# Design review: a minibinder for a Lactobacillaceae NlpC/P60 domain

The starting design is a 92-residue minibinder that lays its strands and loops against the target, an NlpC/P60 domain-containing protein from Lactobacillaceae. All structures and binding outcomes here come from models, and none has been measured.

Target: MTASQRTAIVNAALKYAGQDIPYVWGRKTPAGFDCSGLAAWVFNDAGLSLPSYTVSEEAYVSTTDVKTPADVITTAQPGDLLFWGDHGSSWHVAIYIGNGQYVAAPAPGYNVRVENVTTGFMPAFVGSYNA

Starting design: EKVDPRILKLVEKTFKELVKKYGVKAEVGEEPYKENSWQFPQMAFNENDEIIAANPFKVKDDSSDEEIKKAQEKAFKELVEKAKKALEELAQ

Structure prediction before any mutation:
Amino acid sequence: MTASQRTAIVNAALKYAGQDIPYVWGRKTPAGFDCSGLAAWVFNDAGLSLPSYTVSEEAYVSTTDVKTPADVITTAQPGDLLFWGDHGSSWHVAIYIGNGQYVAAPAPGYNVRVENVTTGFMPAFVGSYNA
Amino acid sequence: EKVDPRILKLVEKTFKELVKKYGVKAEVGEEPYKENSWQFPQMAFNENDEIIAANPFKVKDDSSDEEIKKAQEKAFKELVEKAKKALEELAQ
């Protein structure tokens, strides 16, 4: 990805985090997102093709495993994806925006929001878009 | 594509029962991962609405209600233990 593409992704992610968009199971639009639907919409909004399911999204990125929040800070660039779960079996995804922070659609009852990378809810790998 | 409505209703009902039984602040998400298969990440939150633990369970379209409930409760018990450890570490 170019620096311009990374900026477009981060700006789109932050835009949706500011709109009180609810998490909704299986939803893939700004009326309501699940985690993978948000990631797909943000990338498509920036002109990059990305499917709307976490396991499918794994095929569009080059991955690097991480174990600590410090690993994420040193490994990920703004506009990279963060994945939870095993390779081929991920169950959560978010858009990394830099400085140990990401935008996600987290769970029912919550809106799309900025979160910090923490040890209690630790992503398994970083994905840099390369499709 | 869409999770079978039987599975959705069962997972939601069972989840509410487990939250009441164990008294944990939790929610459950959903993601397909293979043909006719889904994952349901069960997530625990602290008082500040931050996620402090998660534990998914997997379901196939042809899973019986009993198989789903058993897998879900096992994963929920593990979530409770992870959440307890996370809260204890914060208190230290």

Binder L8, E12, V28, E30 and F40 gather around target W25, while binder E31, Q39, P41, A54 and P56 meet target W91. Binder F45 and D49 lie against target Y110. Each round makes substitutions in the parent, the best design so far. Below, residues belong to the binder unless marked as the target's.

## Round 1: P32A, A53N

P32, in strand 2, packs against target Y53, and A53, in strand 4, grazes target G120. The pair is predicted to destabilize the complex severely, leaving no reliable pose. Losing the proline ring or crowding position 53 could each be responsible.

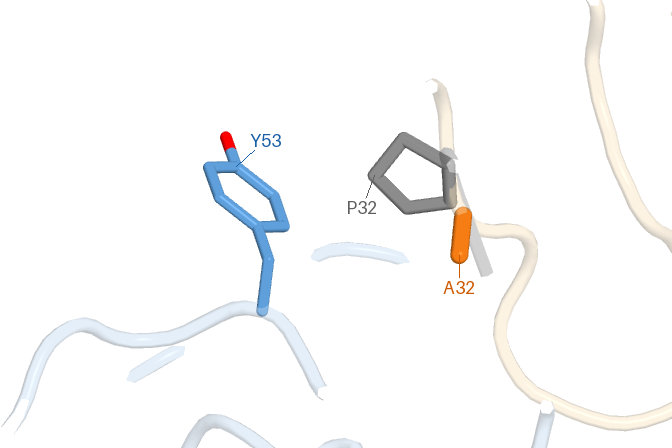
P32A is overlaid on the parent's pose by target Y53, with the old side chain gray, the new one orange and the target blue. Throughout, dashed lines are the polar contacts of just the one model drawn; some don't hold up in repeat predictions, and the text doesn't count them.

## Round 2: V28Q, E30Y

V28 and E30 both rest on target W25. E30 also hydrogen-bonds to target Y23 and G26 and sits near the like charge of target D34. Predicted stability is about unchanged, so the parent stays.

Q28 keeps its backbone bond to target W25 but stops packing there. Y30 sheds the charge and trades the bond to target G26 for packing, so gains and losses may cancel.

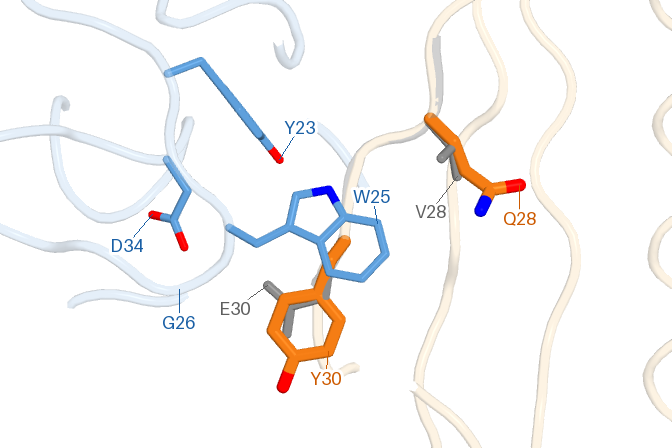
E30Y and V28Q appear with target Y23, W25, G26 and D34.

## Round 3: Q39N, A86T

Q39, in strand 3, lies on target W91 and hydrogen-bonds to the backbone of target S89 and S90. A86, in helix 2, has no lasting contact. Together the substitutions are predicted to stabilize the complex, and both enter the parent.

N39 keeps its contacts with target S89 and W91 but loses the bond to target S90, while T86 brushes target G120. The shorter amide may fit more comfortably, but the contacts do not clearly explain the gain.

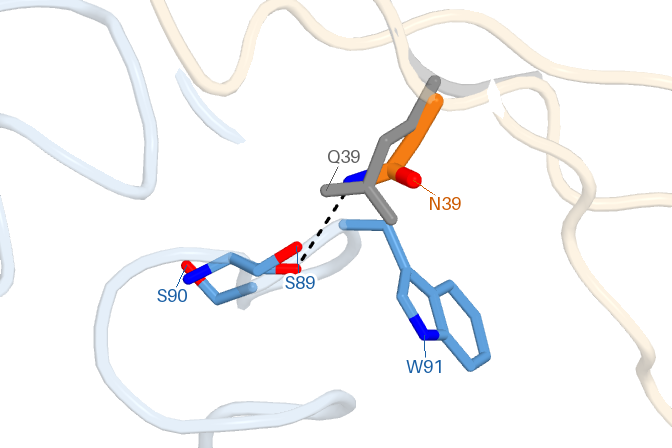
Q39N is shown beside target S89, S90 and W91.

## Round 4: E30Y, M43T

E30 bonds to target Y23 and G26, and M43, in strand 3, packs against target A107. This variant is predicted to destabilize the complex and is dropped.

Y30 retains only packing on target W25, F40 leaves that ring, and T43 has no stable contact. Since E30Y was tolerated in round 2, the shorter side chain at 43 is the likelier cause, though the backgrounds differ.

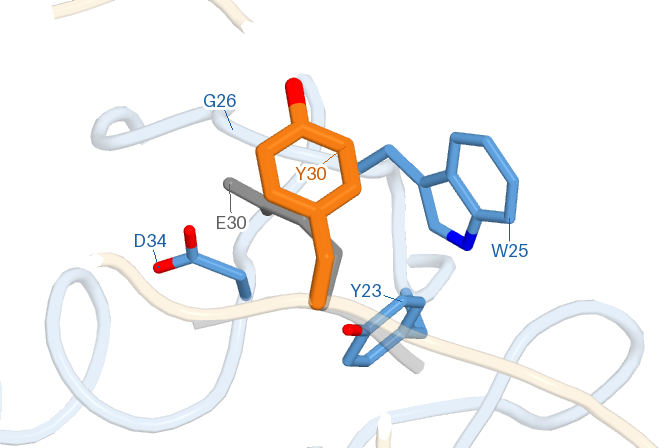
E30Y is drawn with target Y23, W25, G26 and D34.

## Round 5: Y33V, P56W

Y33, in strand 2, rests on target S89, and P56, in strand 4, on target W91. A large destabilization is predicted, with no dependable pose. Tryptophan may be too bulky for the proline's place, although its effect cannot be separated from Y33V.

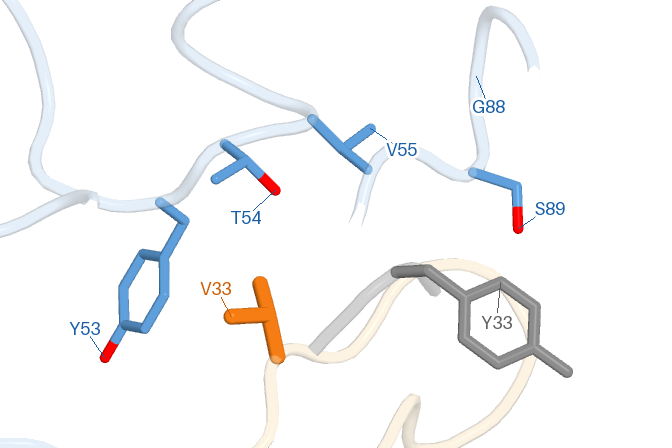
Y33V is overlaid on the parent's pose near target Y53, T54, V55, G88 and S89.

## Round 6: E27F, V28I, P32W, D49W

E27 lies against target A107 and P108, V28 against target W25, and P32 against target Y53. D49 hydrogen-bonds to target Y110 and, through its backbone, to target R113. The set is predicted to destabilize the complex sharply, and the binder finds no clear placement. Three new aromatic side chains may overfill the interface.

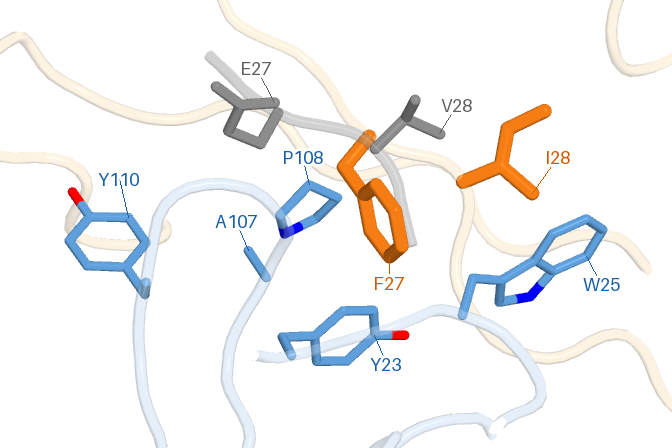
E27F and V28I appear with target Y23, W25, A107, P108 and Y110.

## Round 7: E27F, A53N

E27, in strand 1, contacts target A107 and P108, while A53 just reaches target G120. The model predicts a much less stable complex and cannot settle on a pose. Each substitution has already appeared in a heavily destabilized variant, but neither has been tested alone.

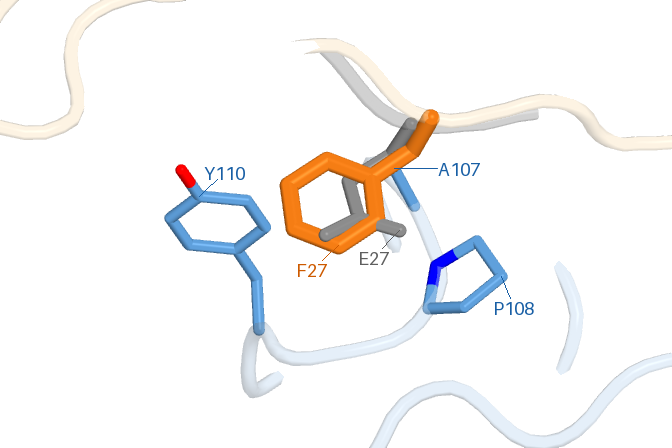
E27F is shown with target A107, P108 and Y110.

## Round 8: P41M, M43F, A53S, K58Y

P41 sits on target W91, M43 on target A107, and A53 at the edge of target G120. K58 hydrogen-bonds to target S89. These changes are predicted to destabilize the complex greatly, with no trustworthy pose. Enlarging two side chains in strand 3 may keep the sheet from seating.

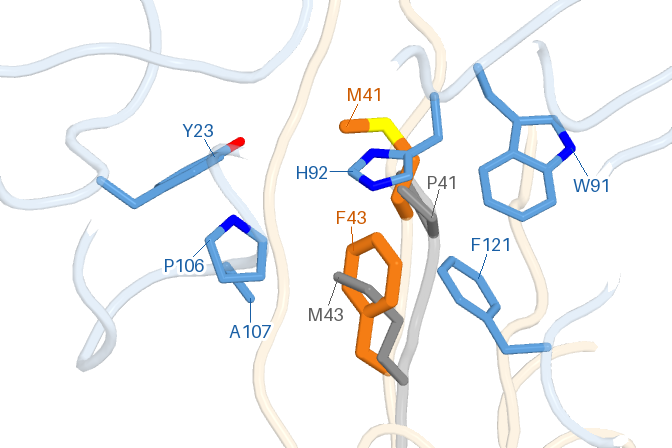
M43F and P41M appear among target Y23, W91, H92, P106, A107 and F121.

## Round 9: P32A, Y33M, F45L, A53D

P32, Y33 and F45 pack against target Y53, S89 and Y110 respectively, and A53 skims target G120. Predicted stability falls steeply, and the pose is unresolved. Every polar replacement of A53 has accompanied such a fall, suggesting limited room there, but P32A is also a repeat suspect.

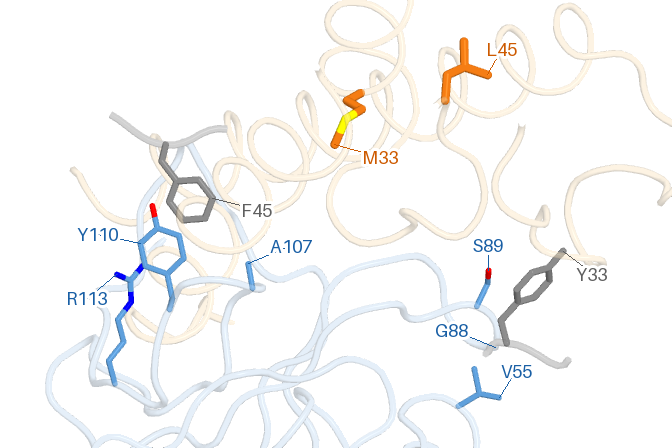
F45L and Y33M are overlaid on the parent's pose with target V55, G88, S89, A107, Y110 and R113.

## Round 10: V28I, F40Y

V28 and F40 both lean on target W25. The pair is predicted to leave stability essentially as it was, and is not kept. I28 and Y40 preserve those contacts, probably because an added methyl or hydroxyl changes little of the surface offered to the ring.

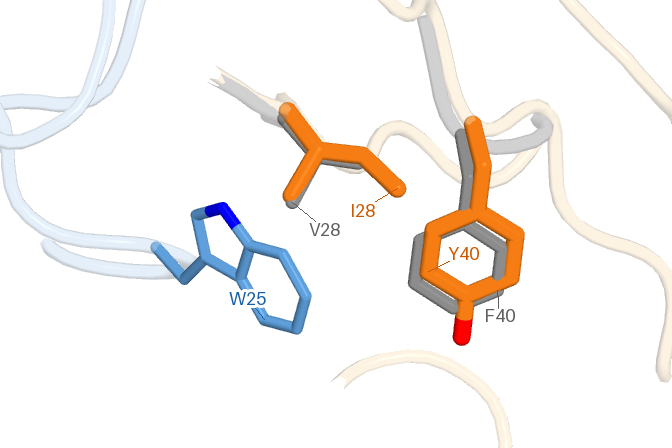
V28I and F40Y are drawn beside target W25.

## Round 11: L8F, Y33E, F45L, I52V

L8, in helix 1, meets target W25. Y33 meets target S89, F45 meets target Y110, and I52 lightly touches target G120. The combination is predicted to destabilize the complex, so the parent stands.

All four positions keep their contacts, and E33 adds a hydrogen bond to target S89 as N39 loses its own. That exchange, or a poorer fit of leucine on the target's tyrosine, might account for the decline.

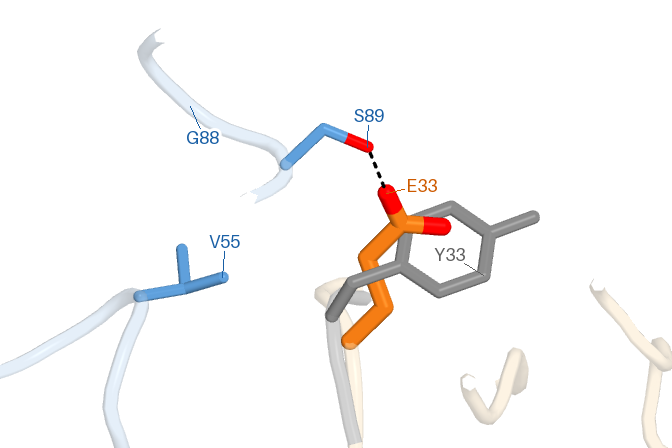
Y33E appears with target V55, G88 and S89.

## Round 12: E27K, E30V

E27 rests on target A107 and P108, and E30 bonds to target Y23 and G26 close to target D34. The prediction shows no real change in stability, and neither substitution is adopted.

K27 extends to target Y110, while V30 only packs on target W25, which V28 and F40 no longer do. Relief of charge repulsion may offset the lost contacts.

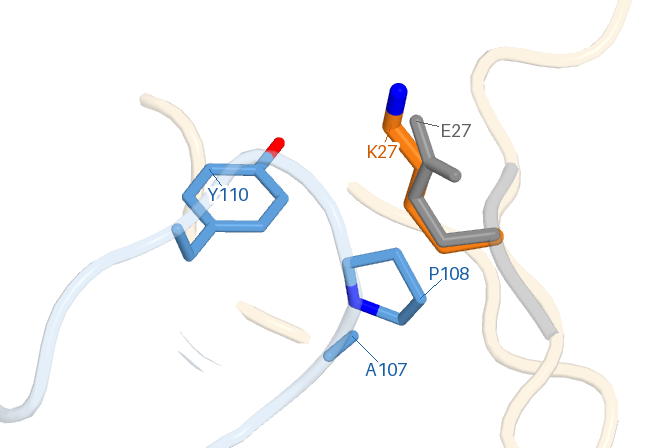
E27K is shown against target A107, P108 and Y110.

## Round 13: E1Q, E27Q, G29A, E30V

E1 packs on target Y53, and E27 on target A107 and P108. In the loop after strand 1, G29 grazes target Y23, W25 and P108, and E30 lies near target D34. The four are predicted to stabilize the complex and are carried forward.

A29 now packs against target Y23 and V30 against target W25. Q27 holds its contacts, while Q1 loosens and V28 loses its packing. The new methyl at 29 and the removal of three negative charges are plausible contributors. E30V brought no net gain in round 12, so it may not be enough by itself.

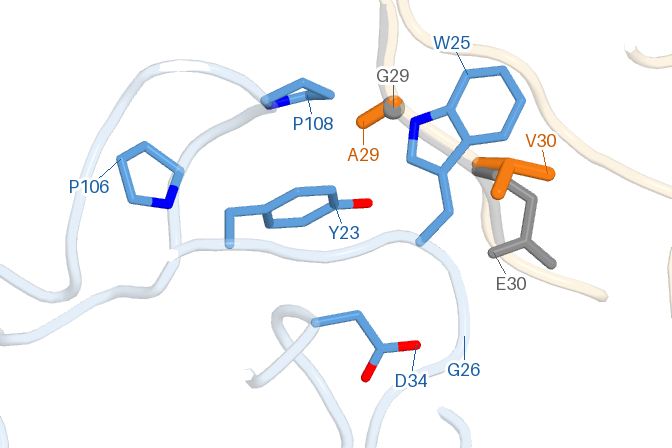
E30V and G29A appear with target Y23, W25, G26, D34, P106 and P108.

## Round 14: E31R, N39I, F45M, K58Y

E31, in strand 2, sits near target D34, packs against target C35, T54 and W91, and hydrogen-bonds to target S36 and the T54 backbone. N39 and K58 bond to target S89, and F45 rests on target Y110. This set is predicted to destabilize the complex and is discarded.

R31 forms a salt bridge with target D34 and keeps the bond to target S36, but gives up the other contacts. I39 and Y58 lose their bonds to target S89, while M45 stays on target Y110. The new charge pair apparently cannot repay these losses.

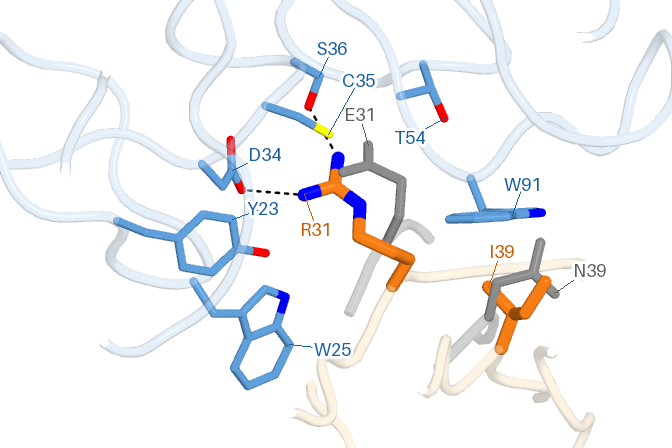
E31R and N39I are drawn with target Y23, W25, D34, C35, S36, T54 and W91.

## Round 15: Q1E, A29F, E31D, A54L

Q1 brushes target Y53, A29 meets target Y23, E31 bonds to target S36 and T54, and A54 lies against target W91 and F121. A major destabilization is predicted, with no credible pose. Aspartate may fall short of the glutamate's partners, and the larger residues at 29 and 54 may not fit.

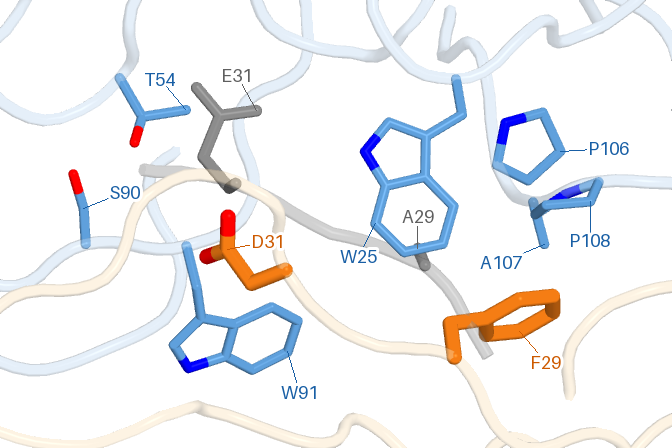
E31D and A29F appear with target W25, T54, S90, W91, P106, A107 and P108.

## Round 16: E12W, A29Y, F45T, D49F

E12 just touches target W25, A29 packs on target Y23, and F45 and D49 both engage target Y110. The variant is predicted to destabilize the complex drastically, and its placement is uncertain. Aromatics at 29 and 49 have each now accompanied two such results, possibly through crowding or the loss of the aspartate's hydrogen bonding.

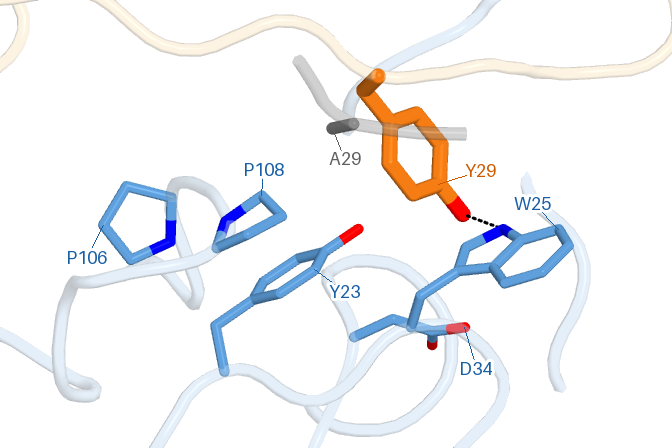
A29Y is shown with target Y23, W25, D34, P106 and P108.

## Round 17: L10I, Y33L, E89A, L90A

Y33 lightly touches target V55, G88 and S89. L10, E89 and L90 lie in the helices, without lasting target contacts. Predicted stability holds about level, and the parent remains.

L33 packs on target S89, while K58 loses its bond there and F40 leaves target W25. The helix substitutions still make no contact, which may be why they appear tolerated.

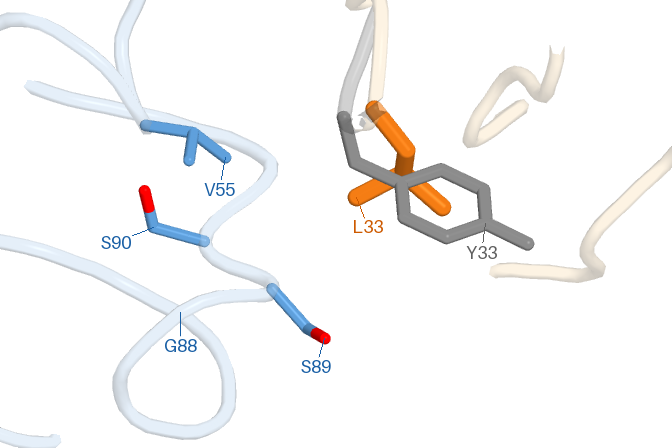
Y33L appears beside target V55, G88, S89 and S90.

## The final design

The best design comes from round 13 and carries E1Q, E27Q, G29A, E30V, Q39N and A86T. It is predicted to form a more stable complex than the starting design, with a confidently modelled interface.

Final design: QKVDPRILKLVEKTFKELVKKYGVKAQVAVEPYKENSWNFPQMAFNENDEIIAANPFKVKDDSSDEEIKKAQEKAFKELVEKAKKTLEELAQ

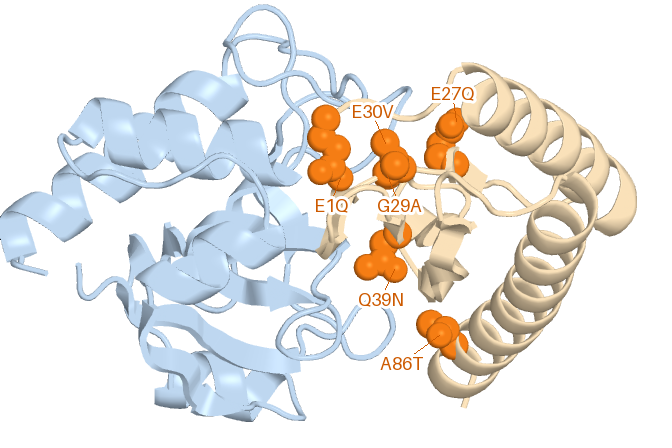
The final complex shows the target in pale blue and the binder in pale orange, with side chains changed from the start as orange spheres.

## What this target wants

The predictions favor close, modestly sized packing around the target's aromatic residues, though substitutions came in groups and each preference is an inference. Target W25 takes nonpolar side chains at binder 8, 30 and 40, plus a backbone bond from 28. Target W91 is met by compact P41, A54 and P56, target Y23 by A29, target Y53 by P32, and target F121 by I51. Glutamine suits position 27, and methionine appears worth keeping at 43.

Among polar contacts, the predictions favor keeping E31 for target S36 and T54 despite the nearby target D34, N39 for the target S89 backbone, and D49 alongside F45 for target Y110. They weigh against aromatics at 27, 29 and 49, polar residues at 53, replacing the interface prolines, and trading several well-fitted contacts for one salt bridge.